Minibinder designs against the acyl-CoA thioester hydrolase YbgC

Target, YbgC from Acidobacteriota (possibly a single domain): MTAPESERPVARVEVEVRYAETDQMGVVHHANYLVWFELARTRLCALAGCHYAEIERSGYLLMVVGATLRYRAAARYGDRVEVTARLARLASRALTFAYEVRRAGELLATGTTEHLWVEAASRRPTTLPAPLRAPFGALAGRPGGEP

Starting binder, 63 residues: GKEDEMVINFLRPTVRIRDPNGGFSRRELRAIRRYFRRHWPALLRILRAQGQPVEGMRLIFEF

Structure prediction before any mutation:
Amino acid sequence: MTAPESERPVARVEVEVRYAETDQMGVVHHANYLVWFELARTRLCALAGCHYAEIERSGYLLMVVGATLRYRAAARYGDRVEVTARLARLASRALTFAYEVRRAGELLATGTTEHLWVEAASRRPTTLPAPLRAPFGALAGRPGGEP
Amino acid sequence: GKEDEMVINFLRPTVRIRDPNGGFSRRELRAIRRYFRRHWPALLRILRAQGQPVEGMRLIFEF
């Protein structure tokens, strides 16, 4: 059994909301959360020693196939928000990241992204590459980082 | 609404955006459409960086 999500490694990034990221009323658009999520999951992978550029150079990509967002309160121009990412699910061909966006402890939004492992050249689906099993196992809360 | 959930599927050649719970108002849905259309190139850059072949991608709203 894997560790509960709350006990798993977490990446935190702080983002200052820019004017260009907001609508006429200064409210952050929903698509912009996807940008913030990407920053946070990239940091999470790096904390496990899995830098995205190095994964790609080894011939693999972590292809985004879906996202969900649950909106609770607006983020606005000038806010400083903390975006967190954790690995919520690790399967043989797929994984799910979970995210929270907070302003001074207040939860503004949550979300998920779903991903498939693909070979970079062919874009064909594949399984979690062997060298990445231990680091992604650790992100998934498995003892000793086991896949 | 009080439980606004947006679901996005990235199935080449489409990005499909849905409001499955009907939580967004008509005004909010119009704002969502406008924003995604305006910032479509930025979304495509994210998708490309994350392994999607972006050529021919179409943005579809299902609401």
């Amino acid at each position: 059994m894997t560790a509960p999500e709350s006990e798993r490694p977490v990446a935190r990034v702080e983002v200052e909301v820019r004017y260009a990221e907001t609508d006429q009323m200064g409210v952050v658009h929903h698509a912009n959360y996807l940008v913030w999520f990407e920053l946070a999951r990239t940091r999470l992978c790096a904390l496990a020693g899995c830098h995205y550029a190095e994964i790609e150079r080894s011939g693999y990509l972590l292809m985004v196939v879906g996202a969900t967002l649950r909106y609770r309160a607006a983020a606005r121009y000038g806010d400083r928000v903390e975006v967190t990412a954790r690995l919520a699910r690790l399967a043989s061909r797929a994984l799910t990241f979970a995210y929270e966006v907070r302003r001074a402890g207040e939860l503004l939004a949550t979300g998920t992204t779903e991903h498939l492992w693909v070979e970079a050249a062919s874009r064909r689906p594949t399984t979690l590459p062997a060298p990445l099993r231990a680091p992604f196992g650790a992100l998934a809360g498995r003892p000793g980082g086991e896949p | 609404g009080k439980e606004d959930e947006m679901v996005i599927n990235f199935l080449r050649p489409t990005v499909r955006i849905r409001d499955p719970n009907g939580g967004f108002s008509r005004r909010e849905l119009r704002a969502i459409r406008r924003y995604f259309r305006r910032h479509w190139p930025a979304l495509l850059r994210i998708l490309r960086a994350q392994g999607q072949p972006v050529e021919g991608m179409r943005l579809i709203f299902e609401f």

The target site combines a strand running from Val64 to Tyr71 with a neighbouring, mostly helical patch that includes His29, His30, Ala31, Leu34, Val35 and Glu38. The starting binder pairs its first strand with the target strand through backbone hydrogen bonds and sets its helix against the patch. All structures and binding effects here, however plausible, are computed and not measured. Each candidate is built on the running best and compared with it.

Candidate 1. Applying p.Tyr35Asn and p.Gly51Ile to the starting binder yields a much looser predicted binder. The binder's Tyr35 had rested against target His29 and Ala31, while Gly51 only grazed target Leu61, Met63 and Arg123. The variant has no reliable placement. Losing the aromatic ring could uncover the helical patch, and isoleucine could strain a loop built around glycine.

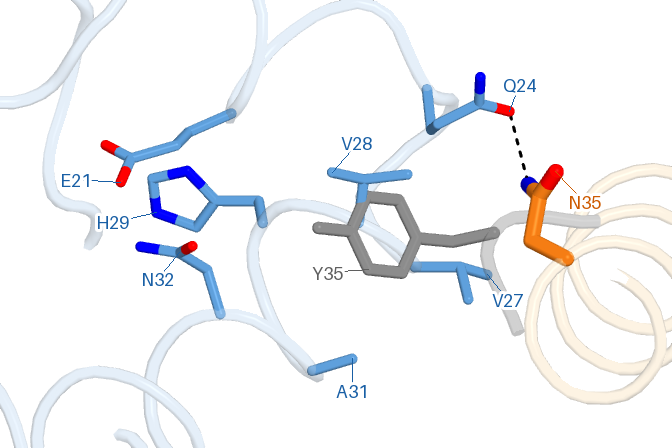
Binder p.Tyr35Asn near target His29, Ala31 and Asn32, with the old side chain gray, the new one orange and target residues blue. Dashes in these pictures mark polar contacts in a single prediction; a bond that most other predictions lack is treated as absent in the text.

Candidate 2. The pair p.Glu3Gln and p.Gln52His seems to help predicted binding. Binder residue 3 gives up its salt bridge to target Arg70 and now only brushes Arg70 and Tyr71. The binder's His52 does what glutamine did, lying against target Met63 and hydrogen bonding to the Val64 backbone. These contacts do not explain the gain. Both substitutions enter the running best.

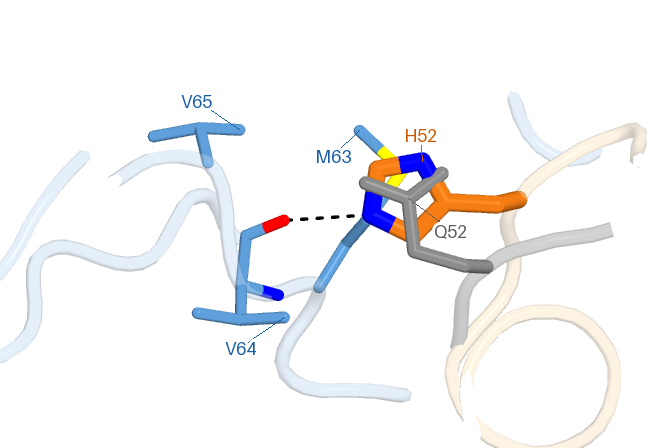
Binder p.Gln52His beside target Met63, Val64 and Val65.

Candidate 3. Predicted binding strength for the p.Ile32Leu and p.His52Leu variant seems far lower than for the running best. The binder's helical Ile32 had leaned on target His30, and its His52 had bonded to the target's Val64 backbone. No dependable pose remains. Leucine branches at a different carbon from isoleucine and lacks histidine's hydrogen-bonding groups, so either change could be responsible.

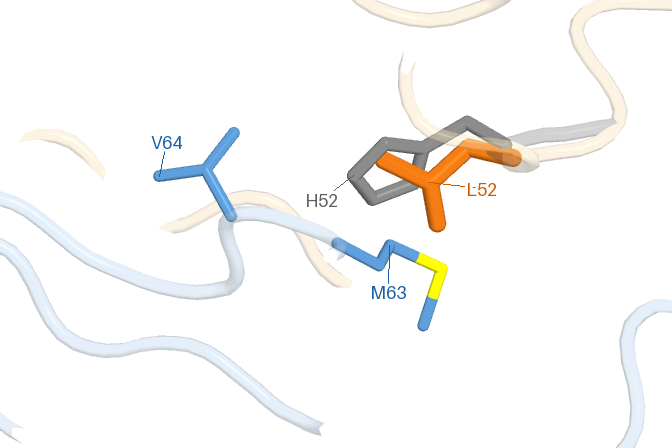
Binder p.His52Leu, overlaid on the earlier pose, near target Met63 and Val64.

Candidate 4. The variant with p.Gln3Glu and p.Phe10Ala behaves in the prediction as a severely compromised binder. The binder's Phe10 had covered target Val64, Val65 and Gly66 while pairing with the Val65 backbone, and without it the complex is too uncertain to read. Glu3 merely restores the starting residue, so the likelier cause is that alanine leaves this nonpolar stretch bare.

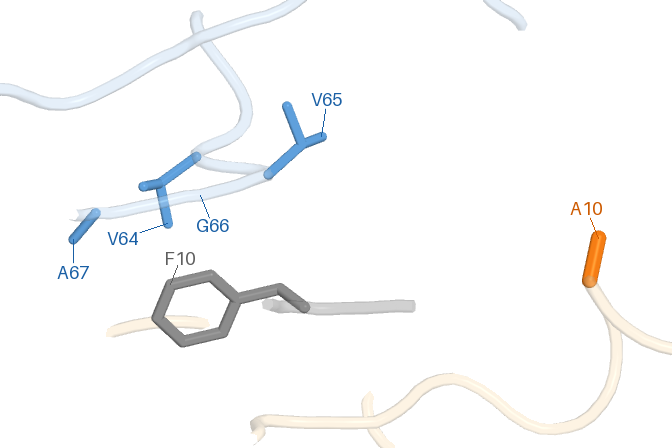
Binder p.Phe10Ala, overlaid on the earlier pose, along target Val64 to Ala67.

Candidate 5. The model reports greatly impaired binding for p.Phe10Asn with p.Leu47Met. The binder's helical Leu47 had made only glancing contact with target Val64, whereas Phe10 had lain firmly against it. Again the binder finds no convincing position. Neither a small nor a polar replacement has worked at position 10, which suggests a need for a large hydrophobic side chain, although neither was tested alone.

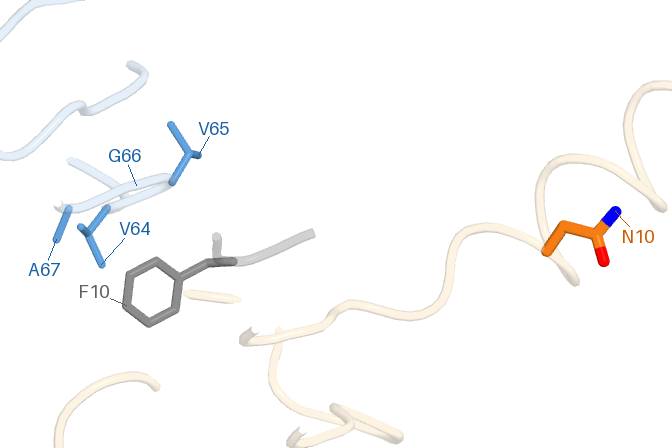
Binder p.Phe10Asn, overlaid on the earlier pose, along target Val64 to Ala67.

Candidate 6. Together, p.Ile32Leu and p.Arg48Ile yield a far looser binder in the prediction. The binder's Arg48 had reached target Arg123 through a backbone hydrogen bond, and Ile32 had met target His30. No trustworthy pose is left to inspect. Leu32 has now appeared in two such losses, so side-chain shape may matter there, but isoleucine at 48 could also disturb the helix.

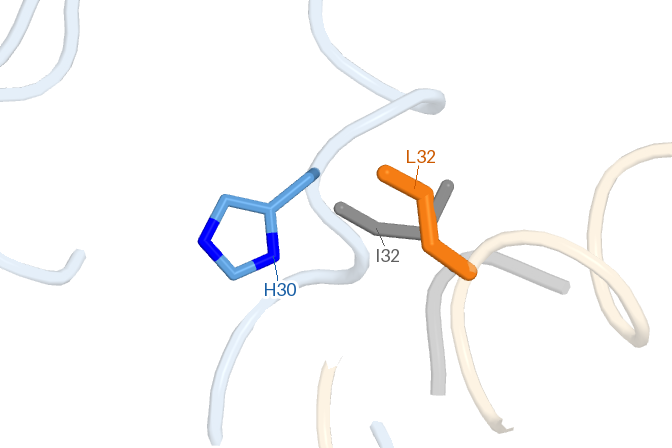
Binder p.Ile32Leu, overlaid on the earlier pose, next to target His30.

Candidate 7. Combining p.Ile8Met with p.Gln50Lys seems to hurt predicted binding badly. The binder's Ile8 had paired with the backbone of target Ala67 and touched Leu34, while Gln50 sat loosely near target Arg41 and Val64. The variant cannot be placed with confidence. Methionine may support the strand less well than β-branched isoleucine, and lysine may be repelled by Arg41.

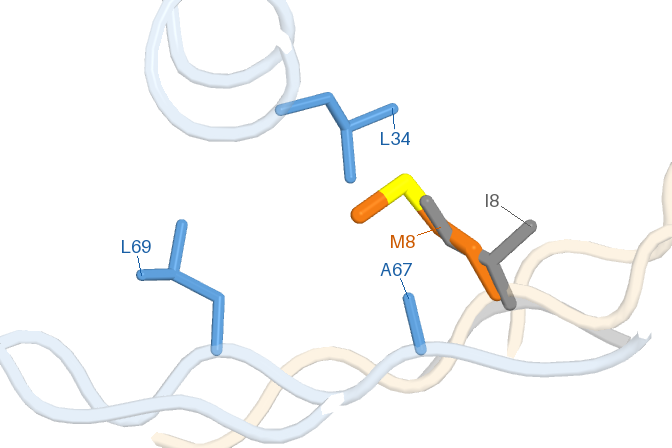
Binder p.Ile8Met among target Leu34, Ala67 and Leu69.

Candidate 8. Computed binding strength with p.Glu28Tyr and p.His52Tyr seems about level with the running best. Binder residue 28 loses its hold on target His30, and residue 52 exchanges its Met63 contact and backbone hydrogen bond for packing against target Val64. The pose moves: binder Leu11 and Phe36 reach target Val65 and His30, while binder Val7 and Ile8 leave Thr68 and Leu34. Gains and losses apparently cancel, and neither substitution is kept.

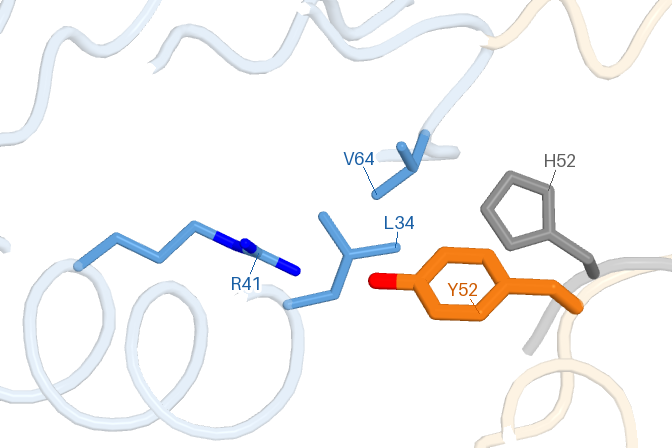
Binder p.His52Tyr near target Leu34, Arg41 and Val64, with the old binder overlaid on the new pose.

Candidate 9. Variant p.Pro13Lys behaves as a greatly improved binder in the model. Neither proline nor lysine at this position in the binder's second strand makes lasting contact with the target, yet the pose shifts. Binder Asp4 gains a hydrogen bond to target His30, and Met6 and Leu11 settle against target Leu69 and Val65. Some packing is lost, including binder Ile8 against target Leu34. The benefit is probably indirect: proline lacks a backbone NH and fits strands poorly, so replacing it may let the binder's sheet sit better. This becomes the running best.

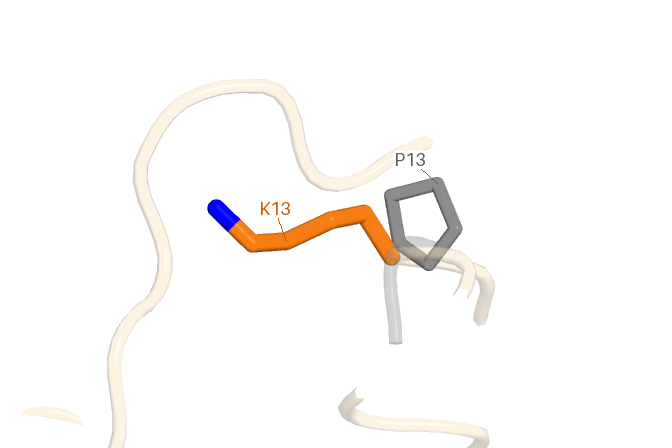
Binder p.Pro13Lys, with the old binder overlaid on the new pose and no target residue close enough to draw.

Candidate 10. For p.Met6His with p.Phe36Asp, the model gives impaired binding. The binder's His6 keeps methionine's contacts with target His30 and Leu69, adding a hydrogen bond to His30 and packing against Tyr71. Binder Asp36, however, scarcely reaches the His30 that phenylalanine had covered, and Asp4 loses its bond to that residue. Making two hydrophobic positions polar may cost more than the new contacts return.

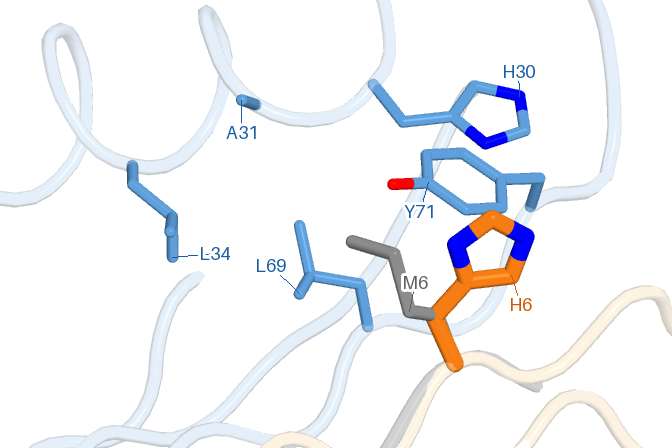
Binder p.Met6His among target His30, Leu69 and Tyr71.

Candidate 11. Introducing p.Glu5Asp and p.Asn9Gly yields a much looser modelled binder. The binder's Glu5 had lain along target Arg70 and formed a salt bridge with it. Aspartate, one carbon shorter, hardly makes contact. Binder residue 9 stays peripheral to target Val65, but glycine may loosen the pairing strand. The pose shifts, and binder Gln3 and Asp4 lose contacts with target Arg72, His30 and Tyr71.

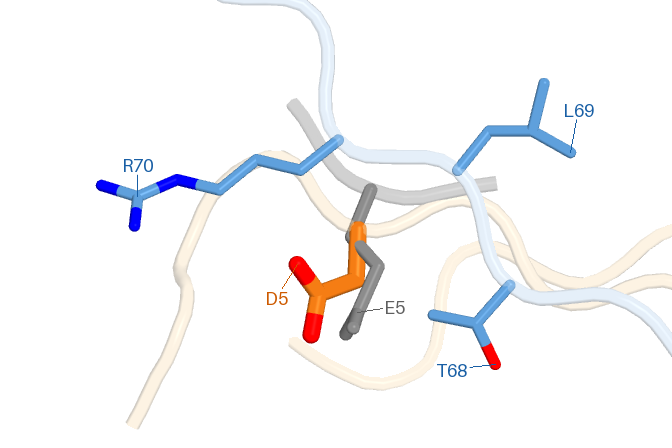
Binder p.Glu5Asp opposite target Thr68, Leu69 and Arg70.

Candidate 12. The substitutions p.Gln3Glu and p.Asp4Leu seem to help computed binding. The binder's Gln3 already lay against target Arg70 and Arg72, and glutamate adds salt bridges to both. Binder Leu4 keeps the backbone pairing with target Tyr71 but loses aspartate's packing there and its bond to His30. Elsewhere, binder Tyr35 gains a hydrogen bond to target Asp23. Charge pairing plausibly helps in this pose, though Leu4 may contribute and candidate 2 improved while removing the same glutamate. Both substitutions are carried forward.

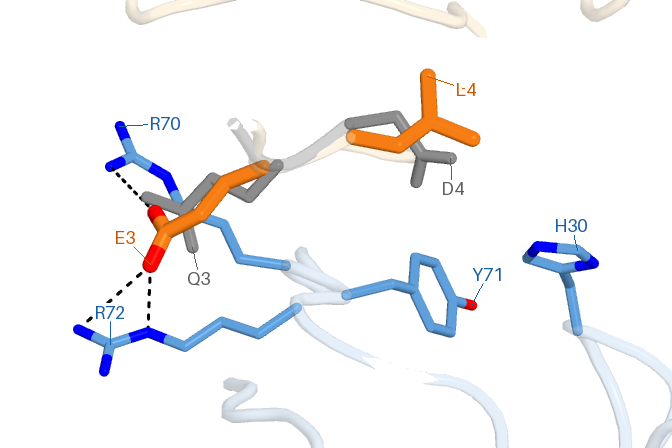
Binder p.Gln3Glu and p.Asp4Leu near target His30, Arg70, Tyr71 and Arg72.

Candidate 13. Expected binding strength for the p.Ile8Phe and p.Leu47Phe variant seems lower than for the running best. The binder's Phe8 retains the backbone bond to target Ala67 and adds packing with Leu34 and Ala67. Binder Phe47 presses on target Ala31 and Leu34, which leucine only skimmed. Meanwhile binder Glu5, Met6 and Tyr35 lose packing with target Thr68, Tyr71 and His30, respectively. Two rings converging on Leu34 may crowd the interface.

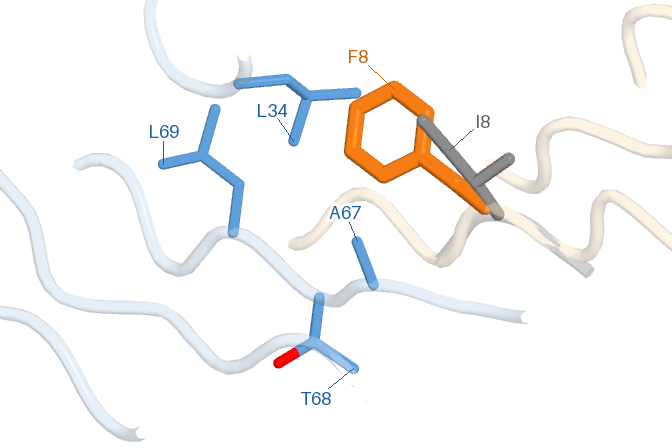
Binder p.Ile8Phe beside target Leu34, Ala67 and Leu69.

Candidate 14. The variant carrying p.Phe36Ile and p.Gln50His is predicted to behave as a binder roughly equivalent to the running best. Binder residue 36 no longer holds target His30. Binder His50 preserves glutamine's packing with target Val35 and its hydrogen bond to Glu38, but drops the contacts with Leu34. The lost interactions thus look dispensable, at least in this combination. The running best is unchanged.

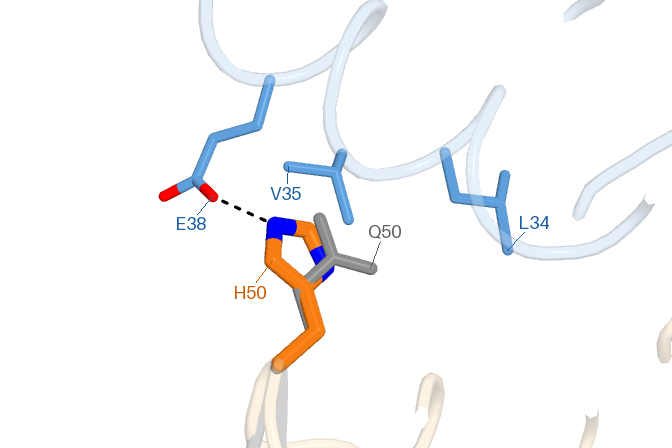
Binder p.Gln50His facing target Leu34, Val35 and Glu38.

Candidate 15. The model assigns impaired binding to p.Met6Phe with p.Asn9Asp. The binder's Phe6 still meets target His30 and pairs with the Leu69 backbone, but its side chain trades Tyr71 for Leu69. Binder Asp9, like asparagine, is marginal to target Val65. Along the binder helix, Tyr35 leaves target His30 and Gln50 moves from Leu34 to Ala31. A rigid ring may fit position 6 less well than flexible methionine, although the new charge at 9 could also matter.

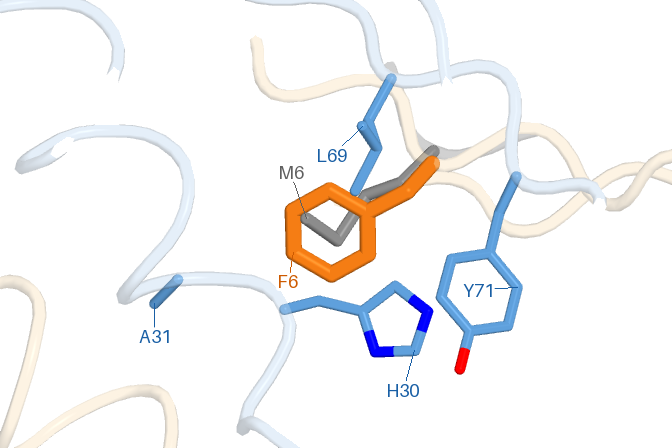
Binder p.Met6Phe among target His30, Leu69 and Tyr71.

Candidate 16. Applying p.Glu5Tyr and p.His39Phe yields a looser predicted binder. The binder's Tyr5 still lies along target Arg70 and hydrogen bonds to it, but the salt bridge and the Thr68 contact disappear, as does binder Pro20's contact with Arg70. Binder Phe39 meets target Asp23 and His29, where histidine had only brushed Asp23. The lost charge pair is a plausible cause, as is a nonpolar ring beside an acidic residue.

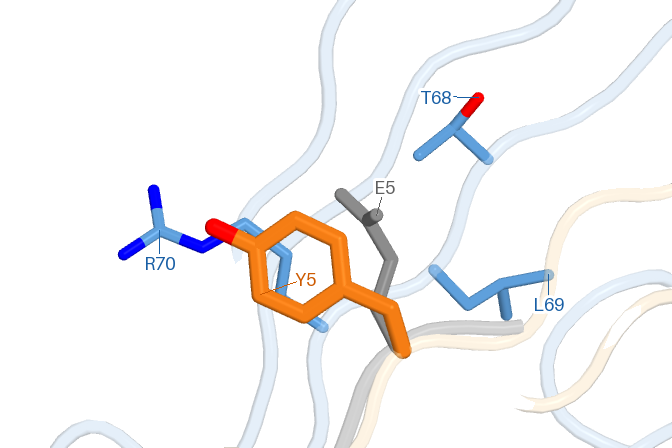
Binder p.Glu5Tyr opposite target Thr68, Leu69 and Arg70.

The best design overall is candidate 12: GKELEMVINFLRKTVRIRDPNGGFSRRELRAIRRYFRRHWPALLRILRAQGHPVEGMRLIFEF

It differs from the start by p.Asp4Leu, p.Pro13Lys and p.Gln52His, with Glu3 restored. It is predicted to bind far better, through a confidently modelled interface.

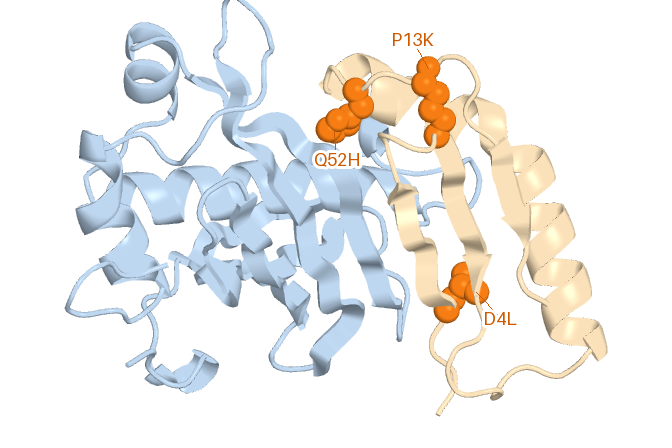
The final complex, with the target pale blue, the binder pale orange and side chains that differ from the start as orange spheres.

The predictions favor a binder strand whose residues 4, 6, 8 and adjoining 10 pair with the backbones of target Tyr71, Leu69, Ala67 and Val65. The preferred side chains are flexible methionine at 6, β-branched isoleucine at 8 and a large hydrophobe, phenylalanine, at 10. Glutamate at 5 supplies both the charge and the reach for target Arg70, and glutamate at 3 engages Arg70 and Arg72 in the final pose. Behind this interface, lysine is favored over proline at binder position 13, the only effect isolated by a single substitution.

On the helical side, the predictions favor keeping binder Ile32 and Tyr35, the latter against target Asp23 and His30, with Ile46 meeting target His29 and Ala31. Binder position 50 suits a neutral hydrogen-bond donor for target Glu38, and position 52 accepts histidine or tyrosine against target Val64. They disfavor shortening or neutralizing Glu5, shrinking Phe10, putting rings at 6 or 8, and crowding target Leu34, though each of these cautions rests on paired substitutions.